# Reading the interface between a minibinder and gp16

The target is the Mu-like prophage protein gp16 from Hyphomicrobiales: MSRYLAQIHIAKKDLALDEDSYRAVLKRVAGKSSAKDLSEAQRLRVVTEFKRLGWEPKKQGGAFRPASSKGYVRKLYALAKNLDDLGYWEAPYKEALRSFVKNRSDVDDPEWLTYDQATPLIEALKEIEGRLLG

The starting design is an 83-residue minibinder: MSPEEMEEALDDTYDRAADAVVDVYLGPSGLSYDELVERMDAFEERFLPKLEALKERFAADPGMPREQMLAILDALLEEVRAQ

Modelled complex:
Amino acid sequence: MSRYLAQIHIAKKDLALDEDSYRAVLKRVAGKSSAKDLSEAQRLRVVTEFKRLGWEPKKQGGAFRPASSKGYVRKLYALAKNLDDLGYWEAPYKEALRSFVKNRSDVDDPEWLTYDQATPLIEALKEIEGRLLG
Amino acid sequence: MSPEEMEEALDDTYDRAADAVVDVYLGPSGLSYDELVERMDAFEERFLPKLEALKERFAADPGMPREQMLAILDALLEEVRAQ
Repeated sequence: MSRYLAQIHIAKKDLALDEDSYRAVLKRVAGKSSAKDLSEAQRLRVVTEFKRLGWEPKKQGGAFRPASSKGYVRKLYALAKNLDDLGYWEAPYKEALRSFVKNRSDVDDPEWLTYDQATPLIEALKEIEGRLLG
Repeated sequence: MSPEEMEEALDDTYDRAADAVVDVYLGPSGLSYDELVERMDAFEERFLPKLEALKERFAADPGMPREQMLAILDALLEEVRAQ
């Protein structure tokens, strides 16, 4: 997945990093001098570091969603967003989450899940995230 | 050119080529983010083998002048910029 590669080079330009500063970030975060040598998990770590340094990605993957009052629904959306950052979904991540939930629980909207229905979905998403992070 | 200098030149060529793909998106092209991601996938798939082939070629000819090696890398970069 080249989503993180695109984000790295967008962030490099948005932060106005010269080559020395850019390479210093890659070296500090992943021990490499070029993005060509980074795994997808390492590329995500570099993107996360750029965000820590002040990079604010423009709206590239989704609409802003109002927070749910239900903690387990908020957790589902957070995990789906993490998987989106890892390149897991082929669709916008909110739509992908709706499909994931529908396919496994027959519930059309994550907001309508009960706690008991959400728990195995949360664990499934955590497991996927762990495998992708390696 | 030392092995370290060669690796730095290869890294620089890759990063500048990736920057060129992103620059099309950031410019007035009208590319969507999804189209950028598709272009980055295609770029990486096509460019890495070419870069590895040049790395092998340079390693097989240690007598090649530094200036010639850099010119070959620059020509590869300019292919990306022309697309």

The site is mostly helical. The target's Leu5, Ala6, His9 and Ile10 offer a packing surface, accompanied by the positive charges of Arg3, Lys12, Lys13, Arg23, Lys36 and Arg43. The binder meets them with two helices carrying hydrophobic and acidic side chains.

All structures and outcomes here are computed, not measured. Each design is compared with the baseline, the best design up to that point. Mutations are always in the binder.

## Helix 1, facing target His9 and Lys36

What does tyrosine in place of Asp11 do?

Prediction: The effect is negative. Asp11 rests against the target's Ser34 and forms a salt bridge with its Lys36. The mutant has no reliable pose, but losing that charge pair probably outweighs any relief from the target's nearby Asp37.

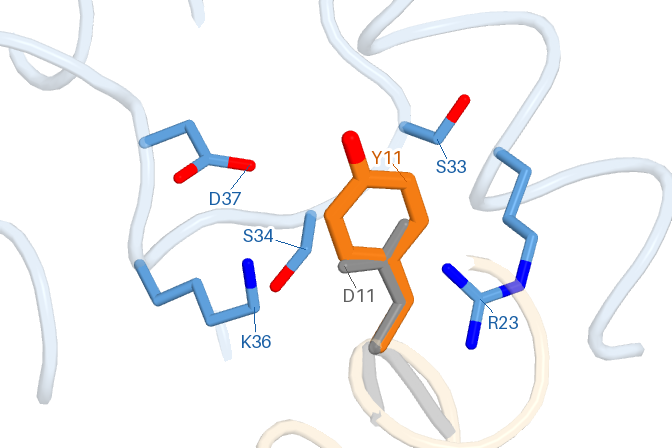
Tyrosine (orange) in place of Asp11 (gray), with target Ser34, Lys36 and Asp37 in blue. Dashes in these pictures mark polar contacts in a single prediction; the text counts only contacts that most of the models share.

How does glutamine in place of Ala18 fare?

Prediction: A large loss. Alanine's methyl group sits against the target's His9. With glutamine the binder cannot be placed confidently, perhaps because the longer side chain has no room.

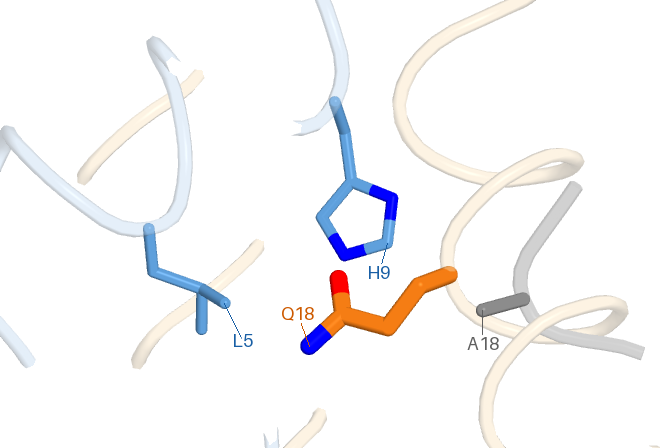
Glutamine in place of Ala18, beside target Leu5 and His9.

What about glutamate in place of Tyr14?

Prediction: Modelled binding is reduced. Tyr14 lies against the target's Lys36. Glutamate could in principle pair with lysine, yet no convincing complex emerges, suggesting that the ring's packing matters more here.

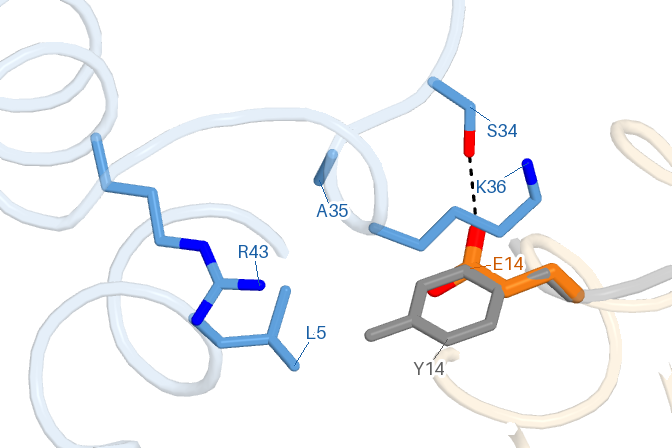
Glutamate in place of Tyr14, near target Leu5 and Lys36.

What happens with methionine in place of Ala18?

Prediction: This is expected to reduce affinity. The pose becomes uncertain, as with glutamine. Since polar and nonpolar replacements both lose, size is the likely problem beside the target's His9.

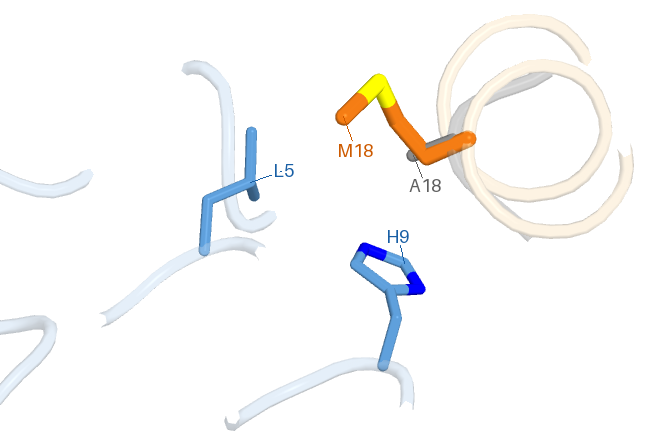
Methionine in place of Ala18, beside target Leu5 and His9.

How do leucine in place of Asp19 and glutamine in place of Val22 fare together?

Prediction: A loss. Asp19 hydrogen-bonds to the target's His9 and pairs with its Lys12, while Val22 covers target His9 and Ile10. The mutations swap the polar and nonpolar character of these positions and leave no dependable pose. Either could be responsible.

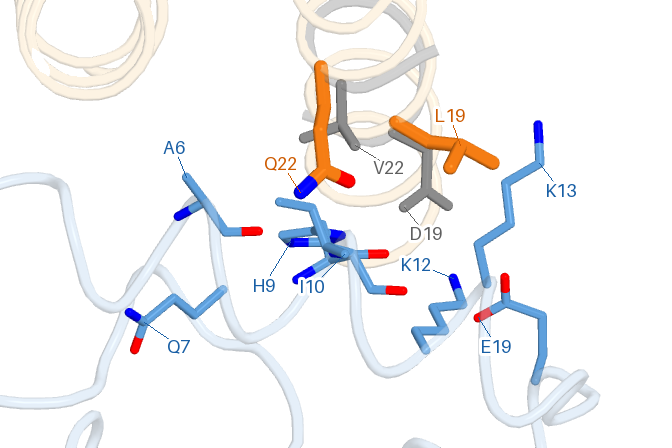
Leucine in place of Asp19 and glutamine in place of Val22, with target His9, Ile10 and Lys12.

What does glutamine in place of Tyr14 do?

Prediction: The effect is negative. The ring against the target's Lys36 is gone and the binder's placement is unclear. A neutral replacement loses too, so charge alone is unlikely to explain the glutamate result.

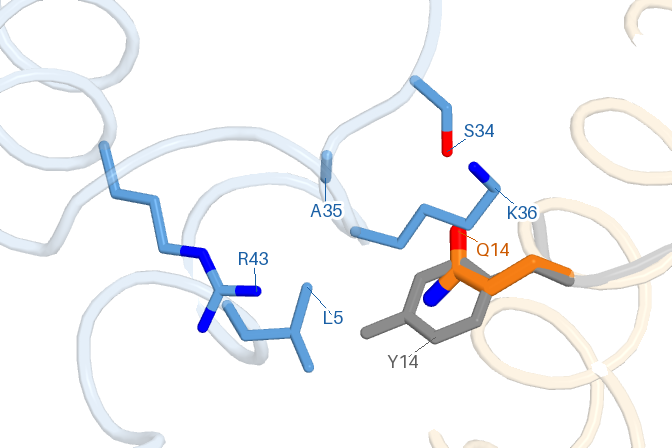
Glutamine in place of Tyr14, near target Leu5 and Lys36.

And valine in place of Asp15?

Prediction: Computed binding is sharply reduced. Asp15 touches the target's His9, forms a salt bridge with its Arg23 and hydrogen-bonds to its Ser34. Valine can make neither polar interaction, which may be why no trustworthy pose appears. The starting design remains the baseline.

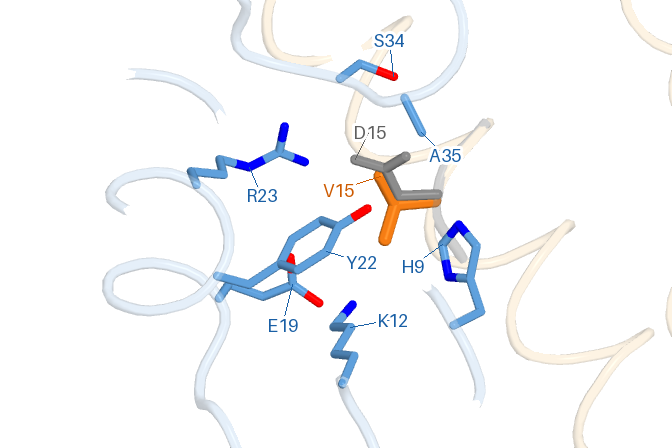
Valine in place of Asp15, among target His9, Arg23 and Ser34.

## Both helices along the target's N-terminal stretch

What comes of phenylalanine in place of Tyr33 together with glutamate in place of Asp34?

Prediction: A gain, and both mutations enter the baseline. On helix 2, Tyr33 contacts the target's Arg3 and Gln60 and hydrogen-bonds to its Gln7. Phe33 gives up that bond but packs against all three, plus target Ala6 and Ile10. Glu34 just grazes target Arg3, where Asp34 has no steady partner, and binder Asp19 stops packing against target Lys12. Broader hydrophobic contact may help, but neither mutation is tested alone.

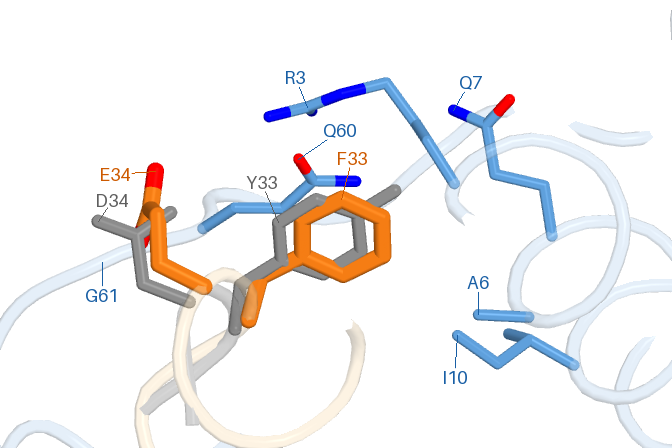
Phenylalanine in place of Tyr33 and glutamate in place of Asp34, with target Arg3, Gln7 and Ile10.

How does phenylalanine in place of Tyr14 fare?

Prediction: It is expected to enhance affinity greatly, and it is carried forward. The ring on helix 1 keeps its contact with the target's Lys36 and adds target Leu5. Dropping the hydroxyl plausibly suits that nonpolar neighbour. Two contacts lapse elsewhere: binder Phe33 with target Ala6, and binder Leu51 with target Lys36.

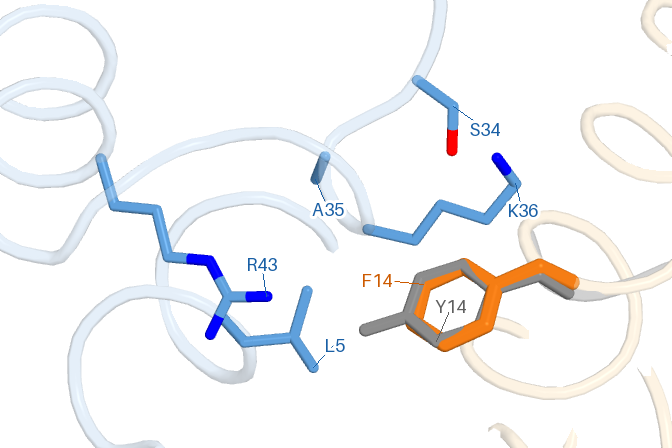
Phenylalanine in place of Tyr14, near target Leu5 and Lys36.

What about tyrosine in place of Leu36?

Prediction: The effect is negative. Tyrosine keeps leucine's contacts with the target's Ala6 and Ile10 and adds a hydrogen bond to that alanine's backbone. However, binder Phe33 leaves target Gln7, and binder Asp41 and Glu44 lose their hydrogen bonds to target Ser2. The bigger ring may displace helix 2.

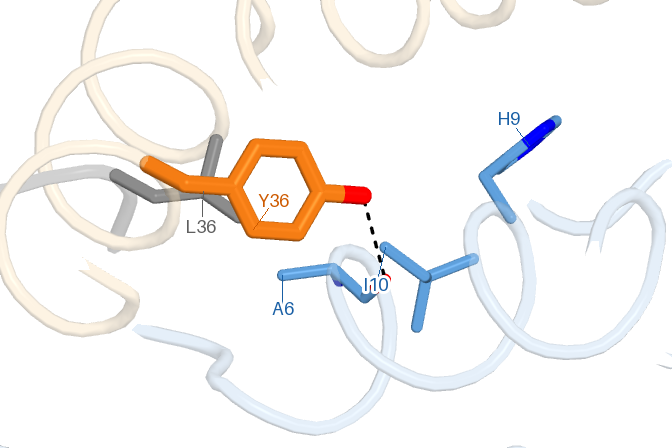
Tyrosine in place of Leu36, beside target Ala6 and Ile10.

What does leucine in place of Phe14 do?

Prediction: A large loss. Without the ring against the target's Leu5 and Lys36, the complex is no longer modelled with confidence. Leucine is also hydrophobic, so the ring's size and flat shape seem to matter.

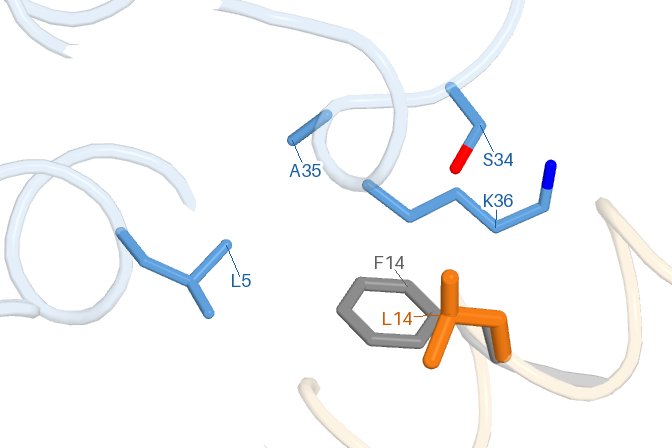
Leucine in place of Phe14, near target Leu5 and Lys36.

And aspartate in place of Glu44?

Prediction: Modelled binding is strongly reduced. From helix 2, Glu44 hydrogen-bonds to the target's Ser2, leans on its Leu5 and pairs with its Arg43. Aspartate, one carbon shorter, keeps only the salt bridge, so reach appears important. A renewed contact between binder Asp15 and target His9 does not compensate.

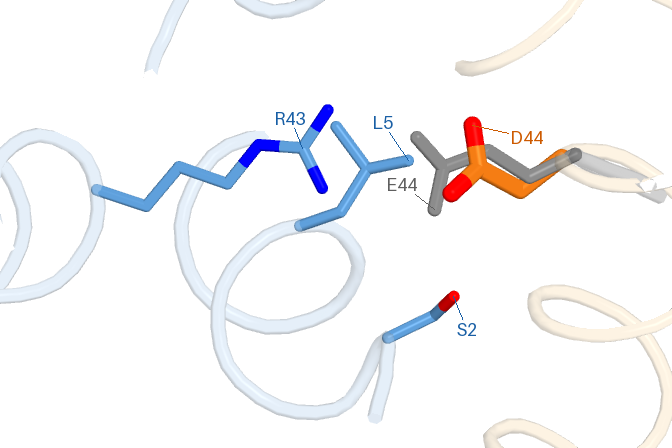
Aspartate in place of Glu44, with target Ser2, Leu5 and Arg43.

## The middle and end of helix 1

What happens with histidine in place of Tyr25?

Prediction: A loss. Tyr25 rests on the target's Ile10, whereas the smaller, more polar histidine finds no lasting contact. Binder Asp12 also comes near the like charge of target Glu19, which may add a penalty.

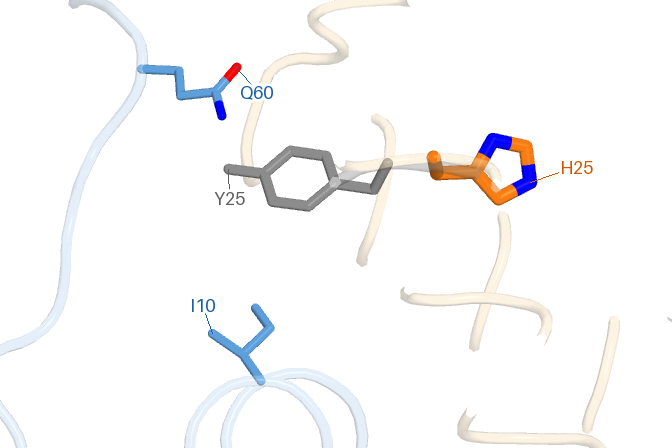
Histidine in place of Tyr25, with target Ile10 and Gln60.

How does glutamate in place of Asp15 fare?

Prediction: The effect is positive, and Glu15 joins the baseline. Aspartate bonds to the target's Arg23 and Ser34 but sits near its negative Glu19. Glutamate escapes that neighbour and hydrogen-bonds to target His9, Tyr22, Ser34 and the Ala35 backbone. It now packs against target Arg23, which regains a salt bridge with binder Asp12. The extra carbon seems to bring more polar partners within reach.

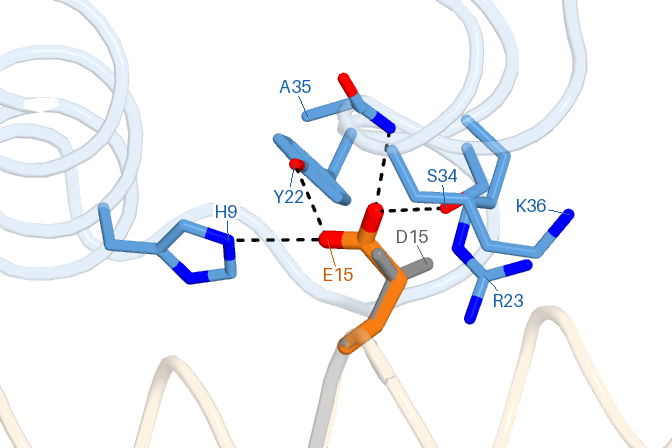
Glutamate in place of Asp15, among target His9, Tyr22, Arg23, Ser34 and Ala35.

What about tyrosine in place of Leu26?

Prediction: Computed binding is essentially unchanged, so Leu26 stays. Tyrosine retains leucine's contact with the target's Lys13, touches its Ile10 and hydrogen-bonds to its Asp14. These added contacts do not explain the flat result.

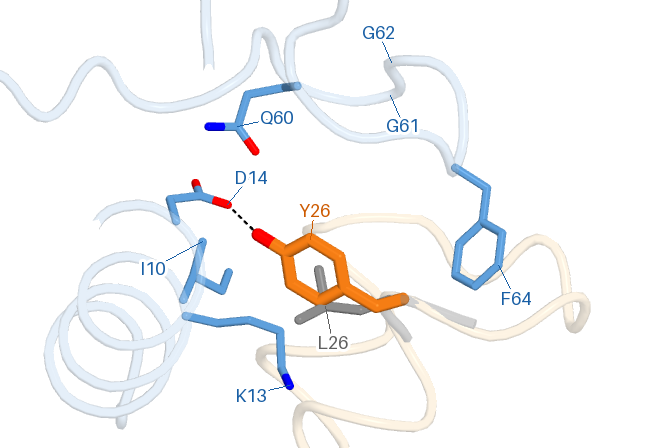
Tyrosine in place of Leu26, with target Ile10, Lys13 and Asp14.

## Around target Arg3 and Leu5

What does glutamine in place of Glu34 do?

Prediction: The effect is about neutral, and the baseline keeps Glu34. A salt bridge with the target's Arg3 gives way to contact with its Phe64, suggesting that this charge pair is dispensable.

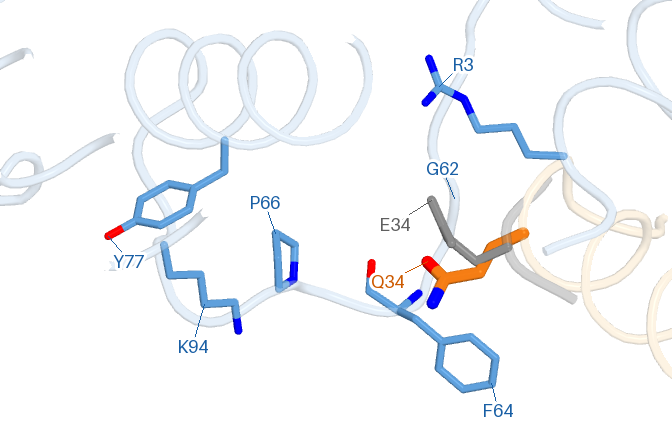
Glutamine in place of Glu34, with target Arg3 and Phe64.

What comes of aspartate in place of Phe14 together with serine in place of Ala18?

Prediction: The pair is expected to reduce affinity greatly. Polar groups replace the nonpolar ones facing the target's Leu5, Lys36 and His9, and no clear pose results. Losing the ring fits earlier outcomes, though serine's share is unknown.

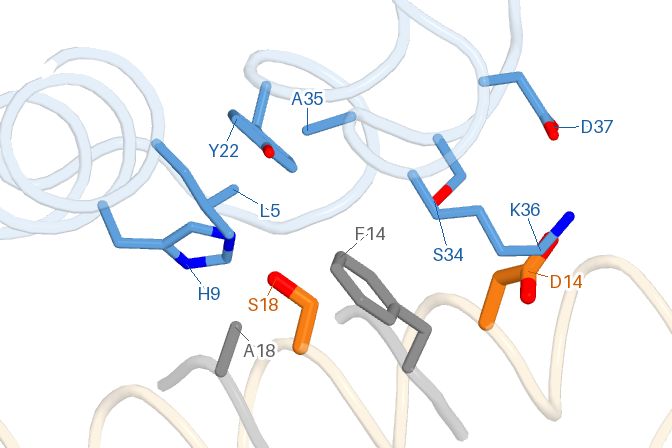
Aspartate in place of Phe14 and serine in place of Ala18, with target Leu5, His9 and Lys36.

How does leucine in place of Met40 fare?

Prediction: Little changes, and Met40 stays. Both side chains cover the target's Leu5 and Ala6. Elsewhere, binder Phe14 and Phe33 gain packing while Glu15, Val22 and Leu36 lose some, shifts that may cancel out.

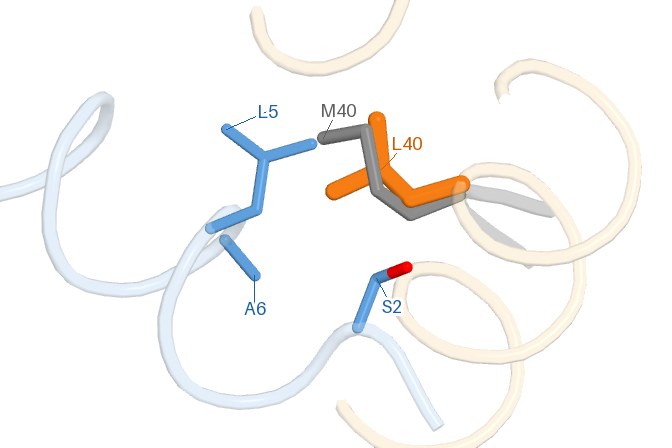
Leucine in place of Met40, beside target Ser2, Leu5 and Ala6.

## The whole interface

The best design overall carries Phe14, Glu15, Phe33 and Glu34, with a confidently modelled interface and a large predicted gain over the start.

Its sequence is: MSPEEMEEALDDTFERAADAVVDVYLGPSGLSFEELVERMDAFEERFLPKLEALKERFAADPGMPREQMLAILDALLEEVRAQ

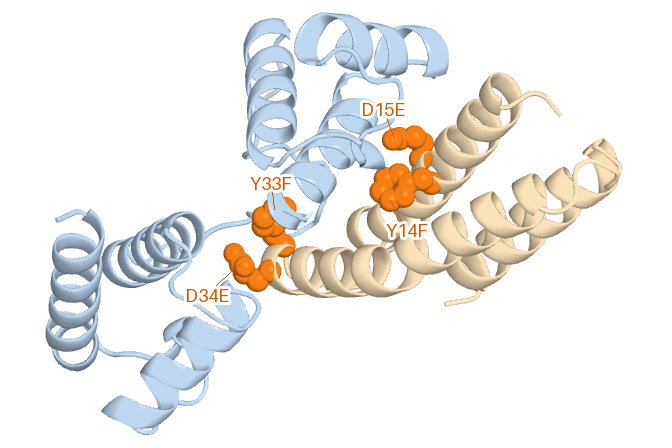
The final complex, with the target pale blue, the binder pale orange and side chains that differ from the start as orange spheres.

On the binder's helix 1, the predictions favor phenylalanine at 14 against target Leu5 and Lys36, glutamate at 15 to reach target His9, Tyr22 and Ser34, and a small alanine at 18. They also favor keeping the binder's acidic Asp11, its Tyr25 ring, and Asp19 and Val22, which are tested only together.

On helix 2, they favor glutamate at 44, long enough to span target Ser2, Leu5 and Arg43, and leucine over tyrosine at 36. Phenylalanine at 33 is supported only as part of a double mutation. Binder positions 26, 34 and 40 show some tolerance.

The changes to avoid, by these predictions, are removing the ring at 14, adding bulk at 18 or 36, shortening the acid at 44, and trading the acids at 11 or 15 for hydrophobic side chains.